Fitting a nanobody to a dTTP/UTP pyrophosphatase

The starting design is a nanobody that lies against a TACK group dTTP/UTP pyrophosphatase with its CDR2 and CDR3 loops and part of its framework. All structures here are computed, and calculation rather than experiment also decides whether a mutation helps binding, harms it or leaves it alone.

Target sequence: MDEKIIILVSSSPRRSEILKKFKFKYKTLTPKIEEEIEGDPIEVVKRNAKKKVLDNLNTDLLGLYVGVDTIVYIDGKIIGKPKSLEEAREILRKLSGKKHKVISGIYIYDNIRGIEKFSYIETEVKLKELSEKELEWYVSTGEPMDAAGGYKIQGLGGLFIEWINGDYYNVVGLPINKLYNMIMELGLNPMEFMENNL

Starting design: QVQLQESGGGLVQPGGSLRLSCAASGLDVSTNTVSWYRQAPGKERELVATTIRVVDHIQYADSVKGRFTISRDNAKNTVSLQMNSLKPEDTAVYYCNLLSPGGGKANRYWGQGTQVTVSS

A model of the two together, with the target as the first chain:
Amino acid sequence: MDEKIIILVSSSPRRSEILKKFKFKYKTLTPKIEEEIEGDPIEVVKRNAKKKVLDNLNTDLLGLYVGVDTIVYIDGKIIGKPKSLEEAREILRKLSGKKHKVISGIYIYDNIRGIEKFSYIETEVKLKELSEKELEWYVSTGEPMDAAGGYKIQGLGGLFIEWINGDYYNVVGLPINKLYNMIMELGLNPMEFMENNL
Amino acid sequence: QVQLQESGGGLVQPGGSLRLSCAASGLDVSTNTVSWYRQAPGKERELVATTIRVVDHIQYADSVKGRFTISRDNAKNTVSLQMNSLKPEDTAVYYCNLLSPGGGKANRYWGQGTQVTVSS
């Protein structure tokens, strides 16, 4: 088995697409159903990211197991994916014209060396104030239903981002620079986890 | 010279219980990943249970959850598998496996195996 491989435990195609974009060698495992938990946002993303990995460890599949959890946080509350079009409208009105945080937790377990590492990253995002026409148009596309916070910066929702302060890829769903640095902090060479034909 | 020695196998009726033991020498079970595997005739070896000390995690195959319990005794340097409510499909040779890091590699050690037969 190829020991220099990322084992991403995630059902998010956005996360695997980011790994592919940066030429990482990877496999994906699908986590069990995840439950949002109230409380401190850093502890929430830590528990969720770690649980994804630990519940899916396989001693016959050696590699660097990576779990990620990403939340939107505003006014002391965690904002998840909309459950209905009406909730999508409510979420977007809440974020409209305001700053919010996108917070990701990354948990790594190296099942070759028996070493774990956790880190988190925050990115501040400012949405423009949405007109009702813009809001109704965006909701009608269906794009809000597939994203925490009701928008995708990499999709049509990008029209509404005034600025970000932090990592673009964190807002998409996988803070790739943080992951890259965590691999180095584990004493590994990230280039060995990448394809050789750049 | 790492050695793993399984014991506790045997013949048991359906619904019965057995306790397997894996005694390790040359490495500590307290700092390594220890697993039980089984292999039935004509089938591939399958993972049954794993205990991972560094993250304090225990994992079971779906087919044995609620019936089997893995535990370790660090003073005796052993890992045990308590098998309750045994079924004929649990019949297999059970192997202890220790996964130990060393020299930047994962080193696997296997015991000889112990036969478990569940038959009326």

Residues are numbered sequentially along each chain, not by an antibody scheme. In CDR2, V54 and V55 cover a patch around target Y109, while H57 and Q59 form hydrogen bonds to the target backbone at the end of a helix. In CDR3, P101 and A106 rest on target loop residues R113 and I112, and R108 bonds to the backbone of target T59. Framework Y37 bonds to target T59 and D60. This is the initial working design, replaced only when a mutant improves on it.

The first mutant combines I52T and R108Y. Binder I52 grazes target L57 and Y109, and R108 holds the target T59 backbone. The mutant is expected to be a much weaker binder. It has no reliable pose; losing the arginine's hydrogen bond may matter, but either mutation could be responsible.

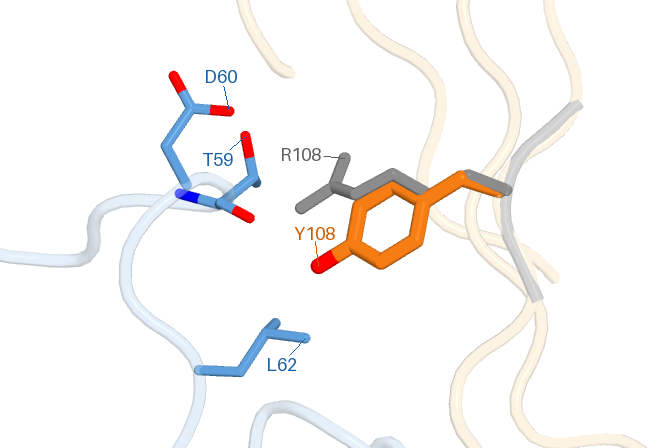
R108Y is overlaid on the earlier pose near target T59, D60 and L62, with the old side chain gray, the new one orange and target residues blue. These views use one predicted model apiece and draw its polar contacts as dashes; the text counts only contacts that most of the models share.

P101L replaces the proline resting on target R113. A far weaker binder is expected, with no dependable placement. Proline restricts the backbone, so it may hold CDR3 in a shape that fits.

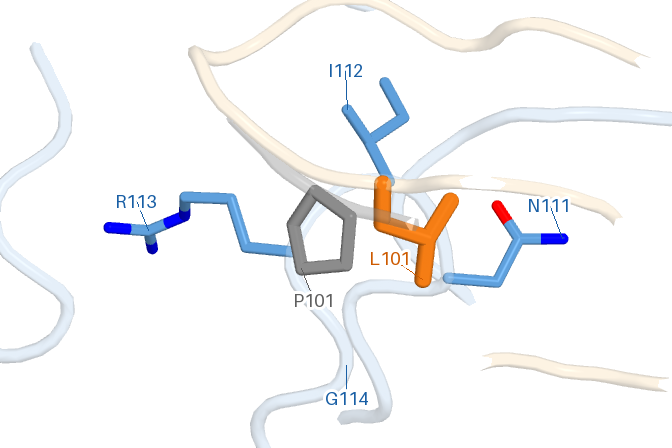
P101L beside target N111 through G114.

H57Y changes the histidine that lies on target L54 and bonds to its backbone. This mutant is expected to bind much more weakly, and its position is uncertain. The longer tyrosine probably cannot reproduce the bond's geometry.

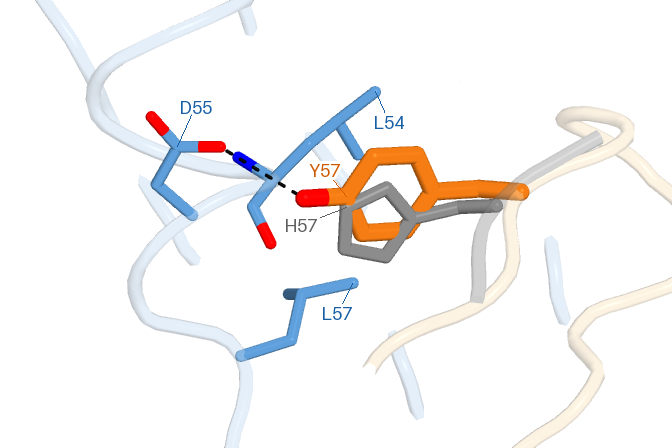
H57Y with target L54, D55 and L57.

V55G and K105R alter a valine touching target L54, Y109 and E116 and a CDR3 lysine brushing target I112. Expected binding is about the same, so neither is kept. G55 makes no lasting contact, binder V54 leaves target G114, and R105 skims target M1, D2 and I112. The valine's packing may be dispensable, unless the arginine compensates.

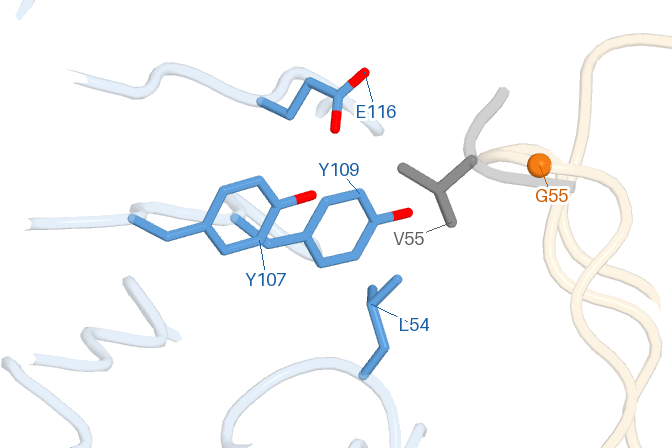
V55G with target L54, Y107, Y109 and E116.

Next come V54S and I58K, both in CDR2. V54 sits against target Y109 and G114, whereas I58 has no regular partner. The result is expected to be a stronger binder and becomes the working design. S54 forms hydrogen bonds to target Y109 and the G114 backbone, while K58 stays unengaged. Framework L47 settles on target T59, which loses its bond to binder Y37. The serine's polar contacts plausibly explain the gain, although neither mutation is tested alone.

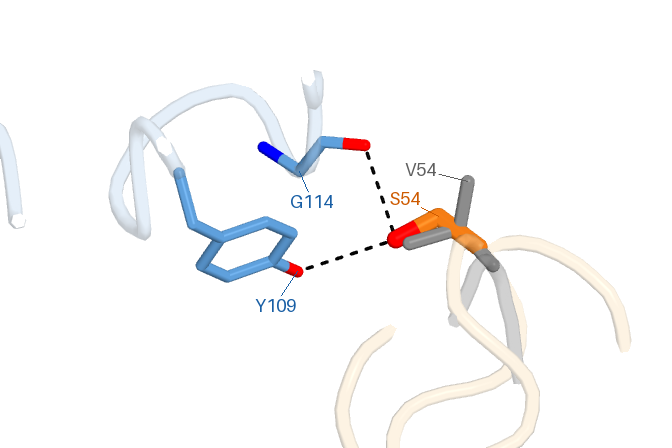
V54S with target Y109 and G114.

V55S and R108S put serines in place of the valine on the target Y109 patch and the arginine bonded to target T59. Much weaker binding is expected, and no trustworthy pose emerges. Serine may be too short to replace the arginine's bond, though the two effects cannot be separated.

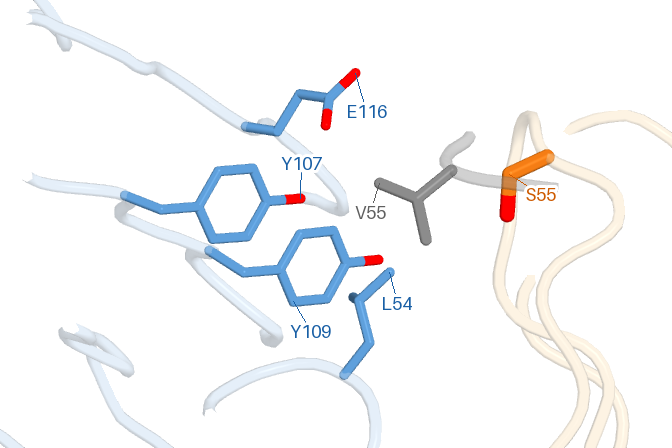
V55S, overlaid on the earlier pose, near target L54, Y109 and E116.

P101Q with R108Y changes the CDR3 contacts to target R113 and T59. The pair is expected to make a far weaker binder. Its placement is unresolved, consistent with a need for the proline, the arginine or both.

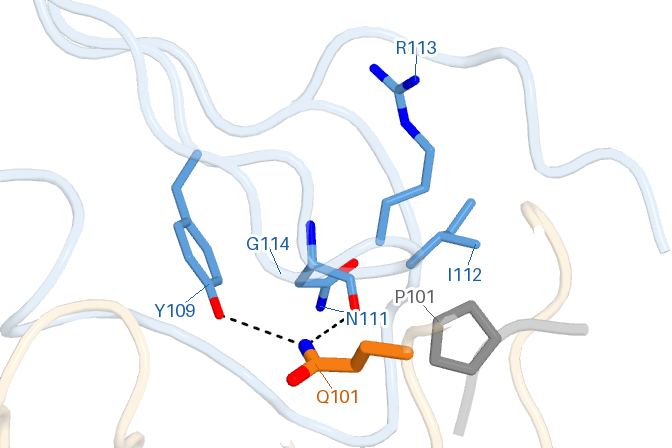
P101Q near target Y109, I112 and R113.

V55D introduces a carboxylate where valine meets target L54, Y109 and E116. This mutant is expected to be a weaker binder. The aspartate lies close to target E116, suggesting repulsion between like charges in this pose.

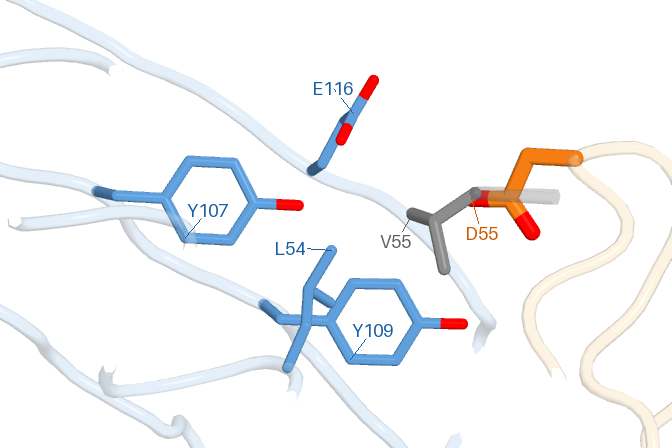
V55D among target L54, Y107, Y109 and E116.

V55F enlarges the same valine, while Q59N shortens a glutamine that rests on target L57 and bonds to its backbone. The expectation is a much weaker binder, with no convincing pose. Crowding by the ring or the amide's shorter reach could be the cause.

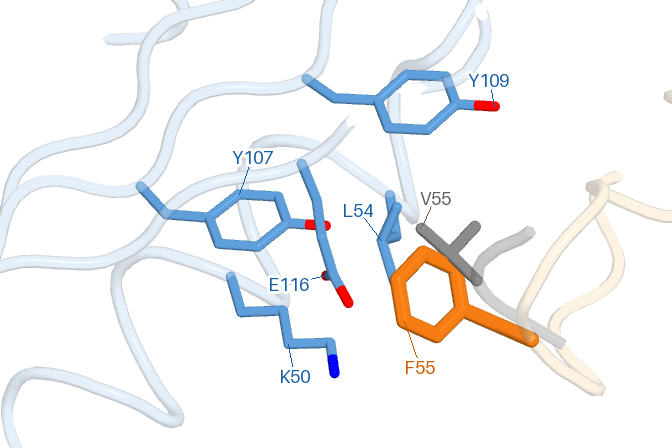
V55F near target K50, L54, Y109 and E116.

V55I adds one carbon to the side chain lying on target L54, Y109 and E116. The mutant is expected to be a stronger binder and is carried forward. I55 packs against target Y109 and E116 but no longer L54. It may fill the space better, though the contacts alone do not explain the gain.

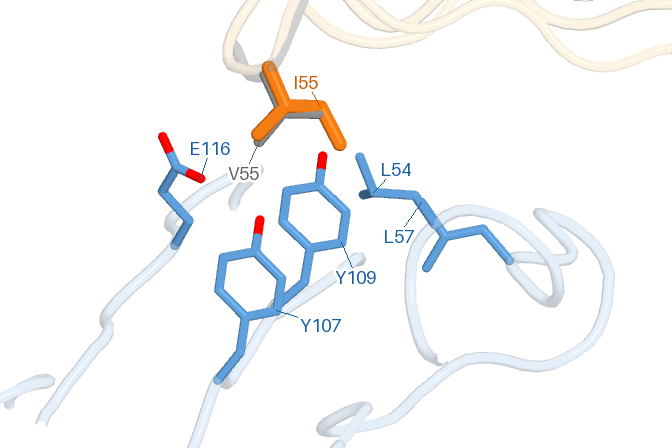
V55I with target L54, L57, Y109 and E116.

I55D and K105R replace that isoleucine and the lysine grazing target I112. A much weaker binder is expected. Binder D55 finds no stable partner, R105 only brushes target M1 and E3, and binder I52 now leans on target L57. Giving up the isoleucine's packing for an unpaired charge is a likely cost.

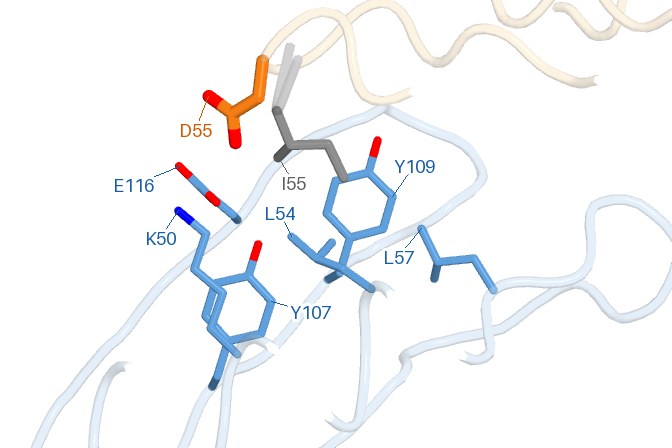
I55D near target K50, L54, Y109 and E116.

A106T enlarges an alanine in light contact with target L62 and I112. It is expected to yield a far weaker binder. T106 packs against target L62, which does not account for the loss; its branched side chain may disturb CDR3.

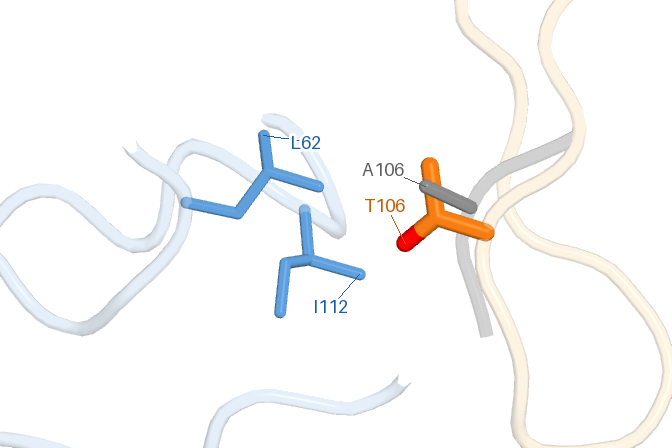
A106T with target L62 and I112.

S54I removes the hydroxyl of the serine bonded to the target G114 backbone. This mutant is expected to bind much more weakly. I54 touches target G114 without a hydrogen bond, apparently a poor exchange.

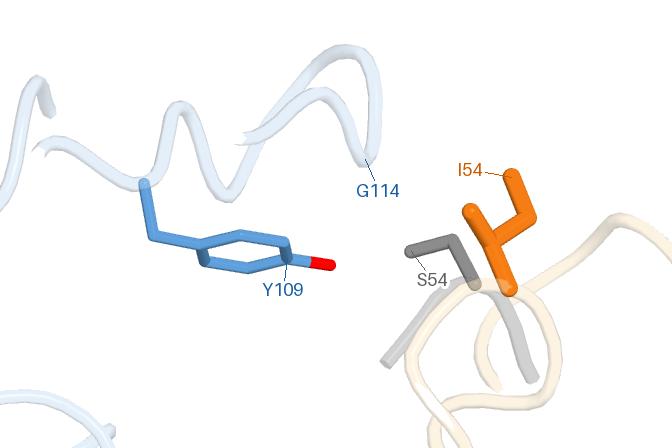
S54I beside target Y109 and G114.

S54I and I55D are then made together, changing the residue bonded to target G114 and the one covering target Y109 and E116. The double mutant is expected to be a stronger binder and becomes the working design. I54 takes over the packing on target Y109 and E116, binder D55 forms a salt bridge with target K50, and binder R53 bonds to the target G114 backbone. Both substitutions appear in earlier mutants predicted to be weaker. Together they seem to let the loop redistribute its roles, preserving the packing and the backbone bond while adding a charge pair.

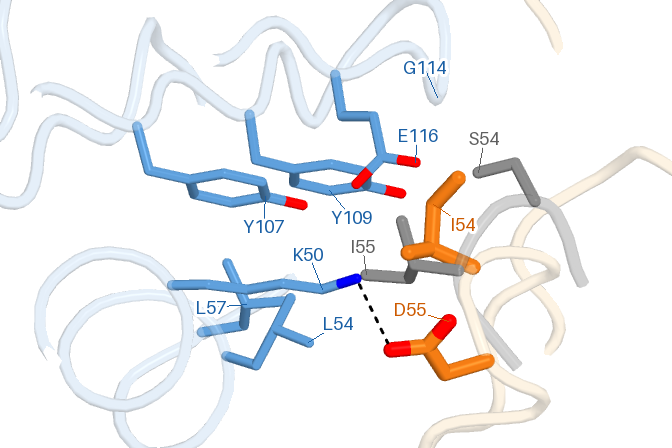
S54I and I55D with target K50, Y109, G114 and E116.

H57M and Q59Y replace the histidine bonded to the target L54 backbone and the glutamine now bonded to the backbone of target L54, D55 and L57. The mutant is expected to be a far weaker binder and cannot be placed reliably. The new side chains probably fail to rebuild this network.

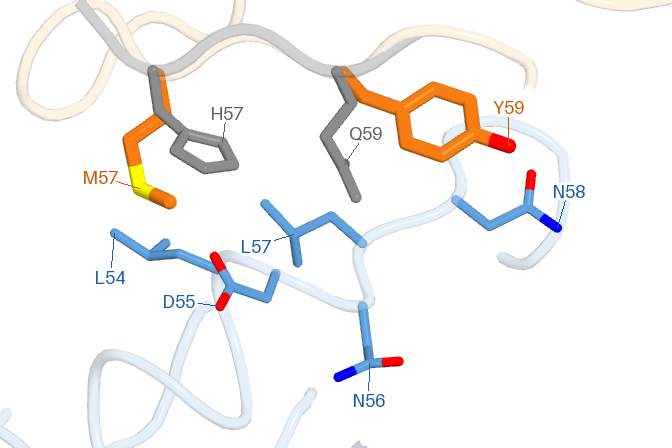
Q59Y and H57M, overlaid on the earlier pose, along target L54 through N58.

I54H puts an imidazole where isoleucine covers target Y109 and E116. Expected binding is much weaker. H54 keeps no consistent contact, although binder I52 and R53 now lean on target L57 and G114, respectively. The more polar ring seems unable to take over the isoleucine's packing.

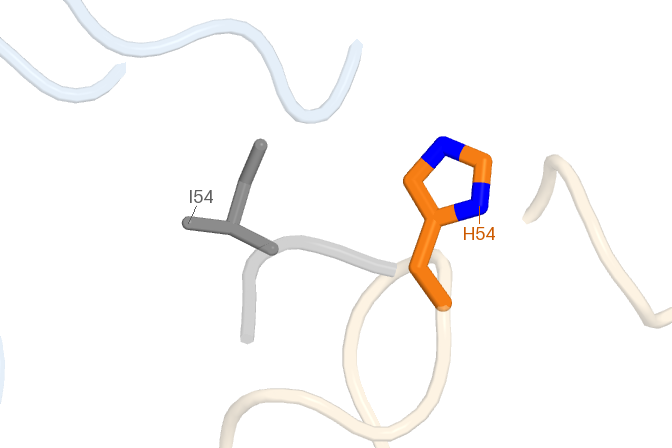
I54H, with the earlier binder overlaid on the new pose.

I52V and Q59N shorten the isoleucine on target Y109 and the glutamine bonded to the backbone of target L54, D55 and L57. This combination is expected to be a much weaker binder. V52 touches target L57 and Y109, while N59 rests on target D55 and keeps only the bond to L54. Binder Y37 and H57 gain bonds to target T59 and D55, respectively, but binder L47 and R108 lose their contacts with T59. Asparagine's shorter reach may be the trouble, though I52V could contribute.

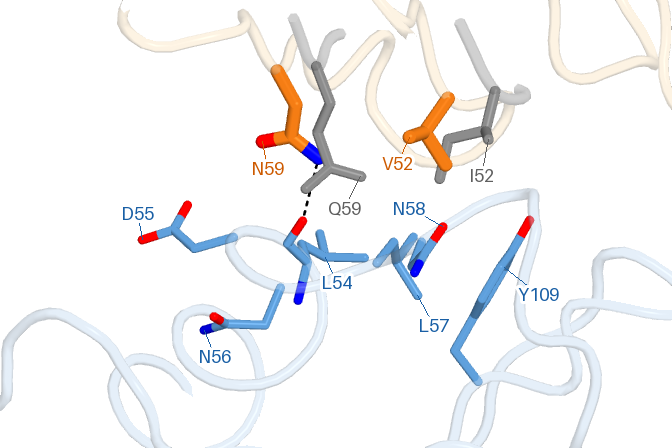
Q59N and I52V near target L54, D55, L57 and Y109.

The best design overall carries V54I, V55D and I58K relative to the start, and is expected to be a much stronger binder than the starting design, with a confidently predicted interface.

Final design: QVQLQESGGGLVQPGGSLRLSCAASGLDVSTNTVSWYRQAPGKERELVATTIRIDDHKQYADSVKGRFTISRDNAKNTVSLQMNSLKPEDTAVYYCNLLSPGGGKANRYWGQGTQVTVSS

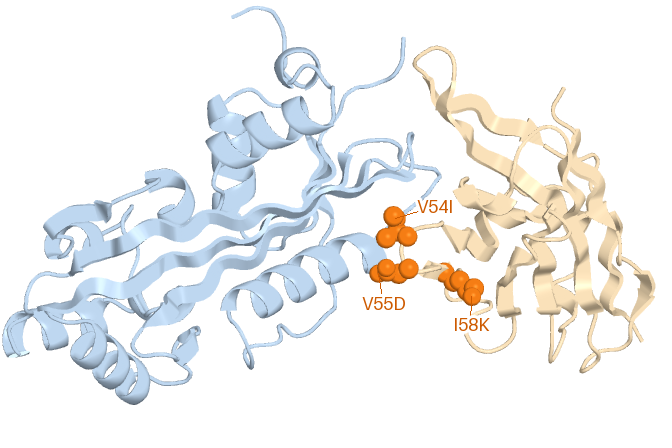
The whole final complex, with the target pale blue, the binder pale orange and side chains that differ from the start as orange spheres.

Against this target, the predictions favor a CDR2 that combines nonpolar packing with well-placed polar groups. Binder I52 and I54 cover target Y109, R53 bonds to the target G114 backbone, and binder D55 pairs with target K50. Positions 54 and 55 are best chosen together, since aspartate at 55 is favored only beside isoleucine at 54. Binder H57 and Q59 supply hydrogen bonds of suitable reach to the backbone at the end of the target helix.

Elsewhere, the predictions favor keeping a rigid P101 on target R113, a small A106 by target I112, and Y37, L47 and R108 around target T59 and D60, although these last three are never changed alone. They disfavor histidine at binder position 54, tyrosine at 57, leucine at 101, threonine at 106, and an unpaired carboxylate beside target E116.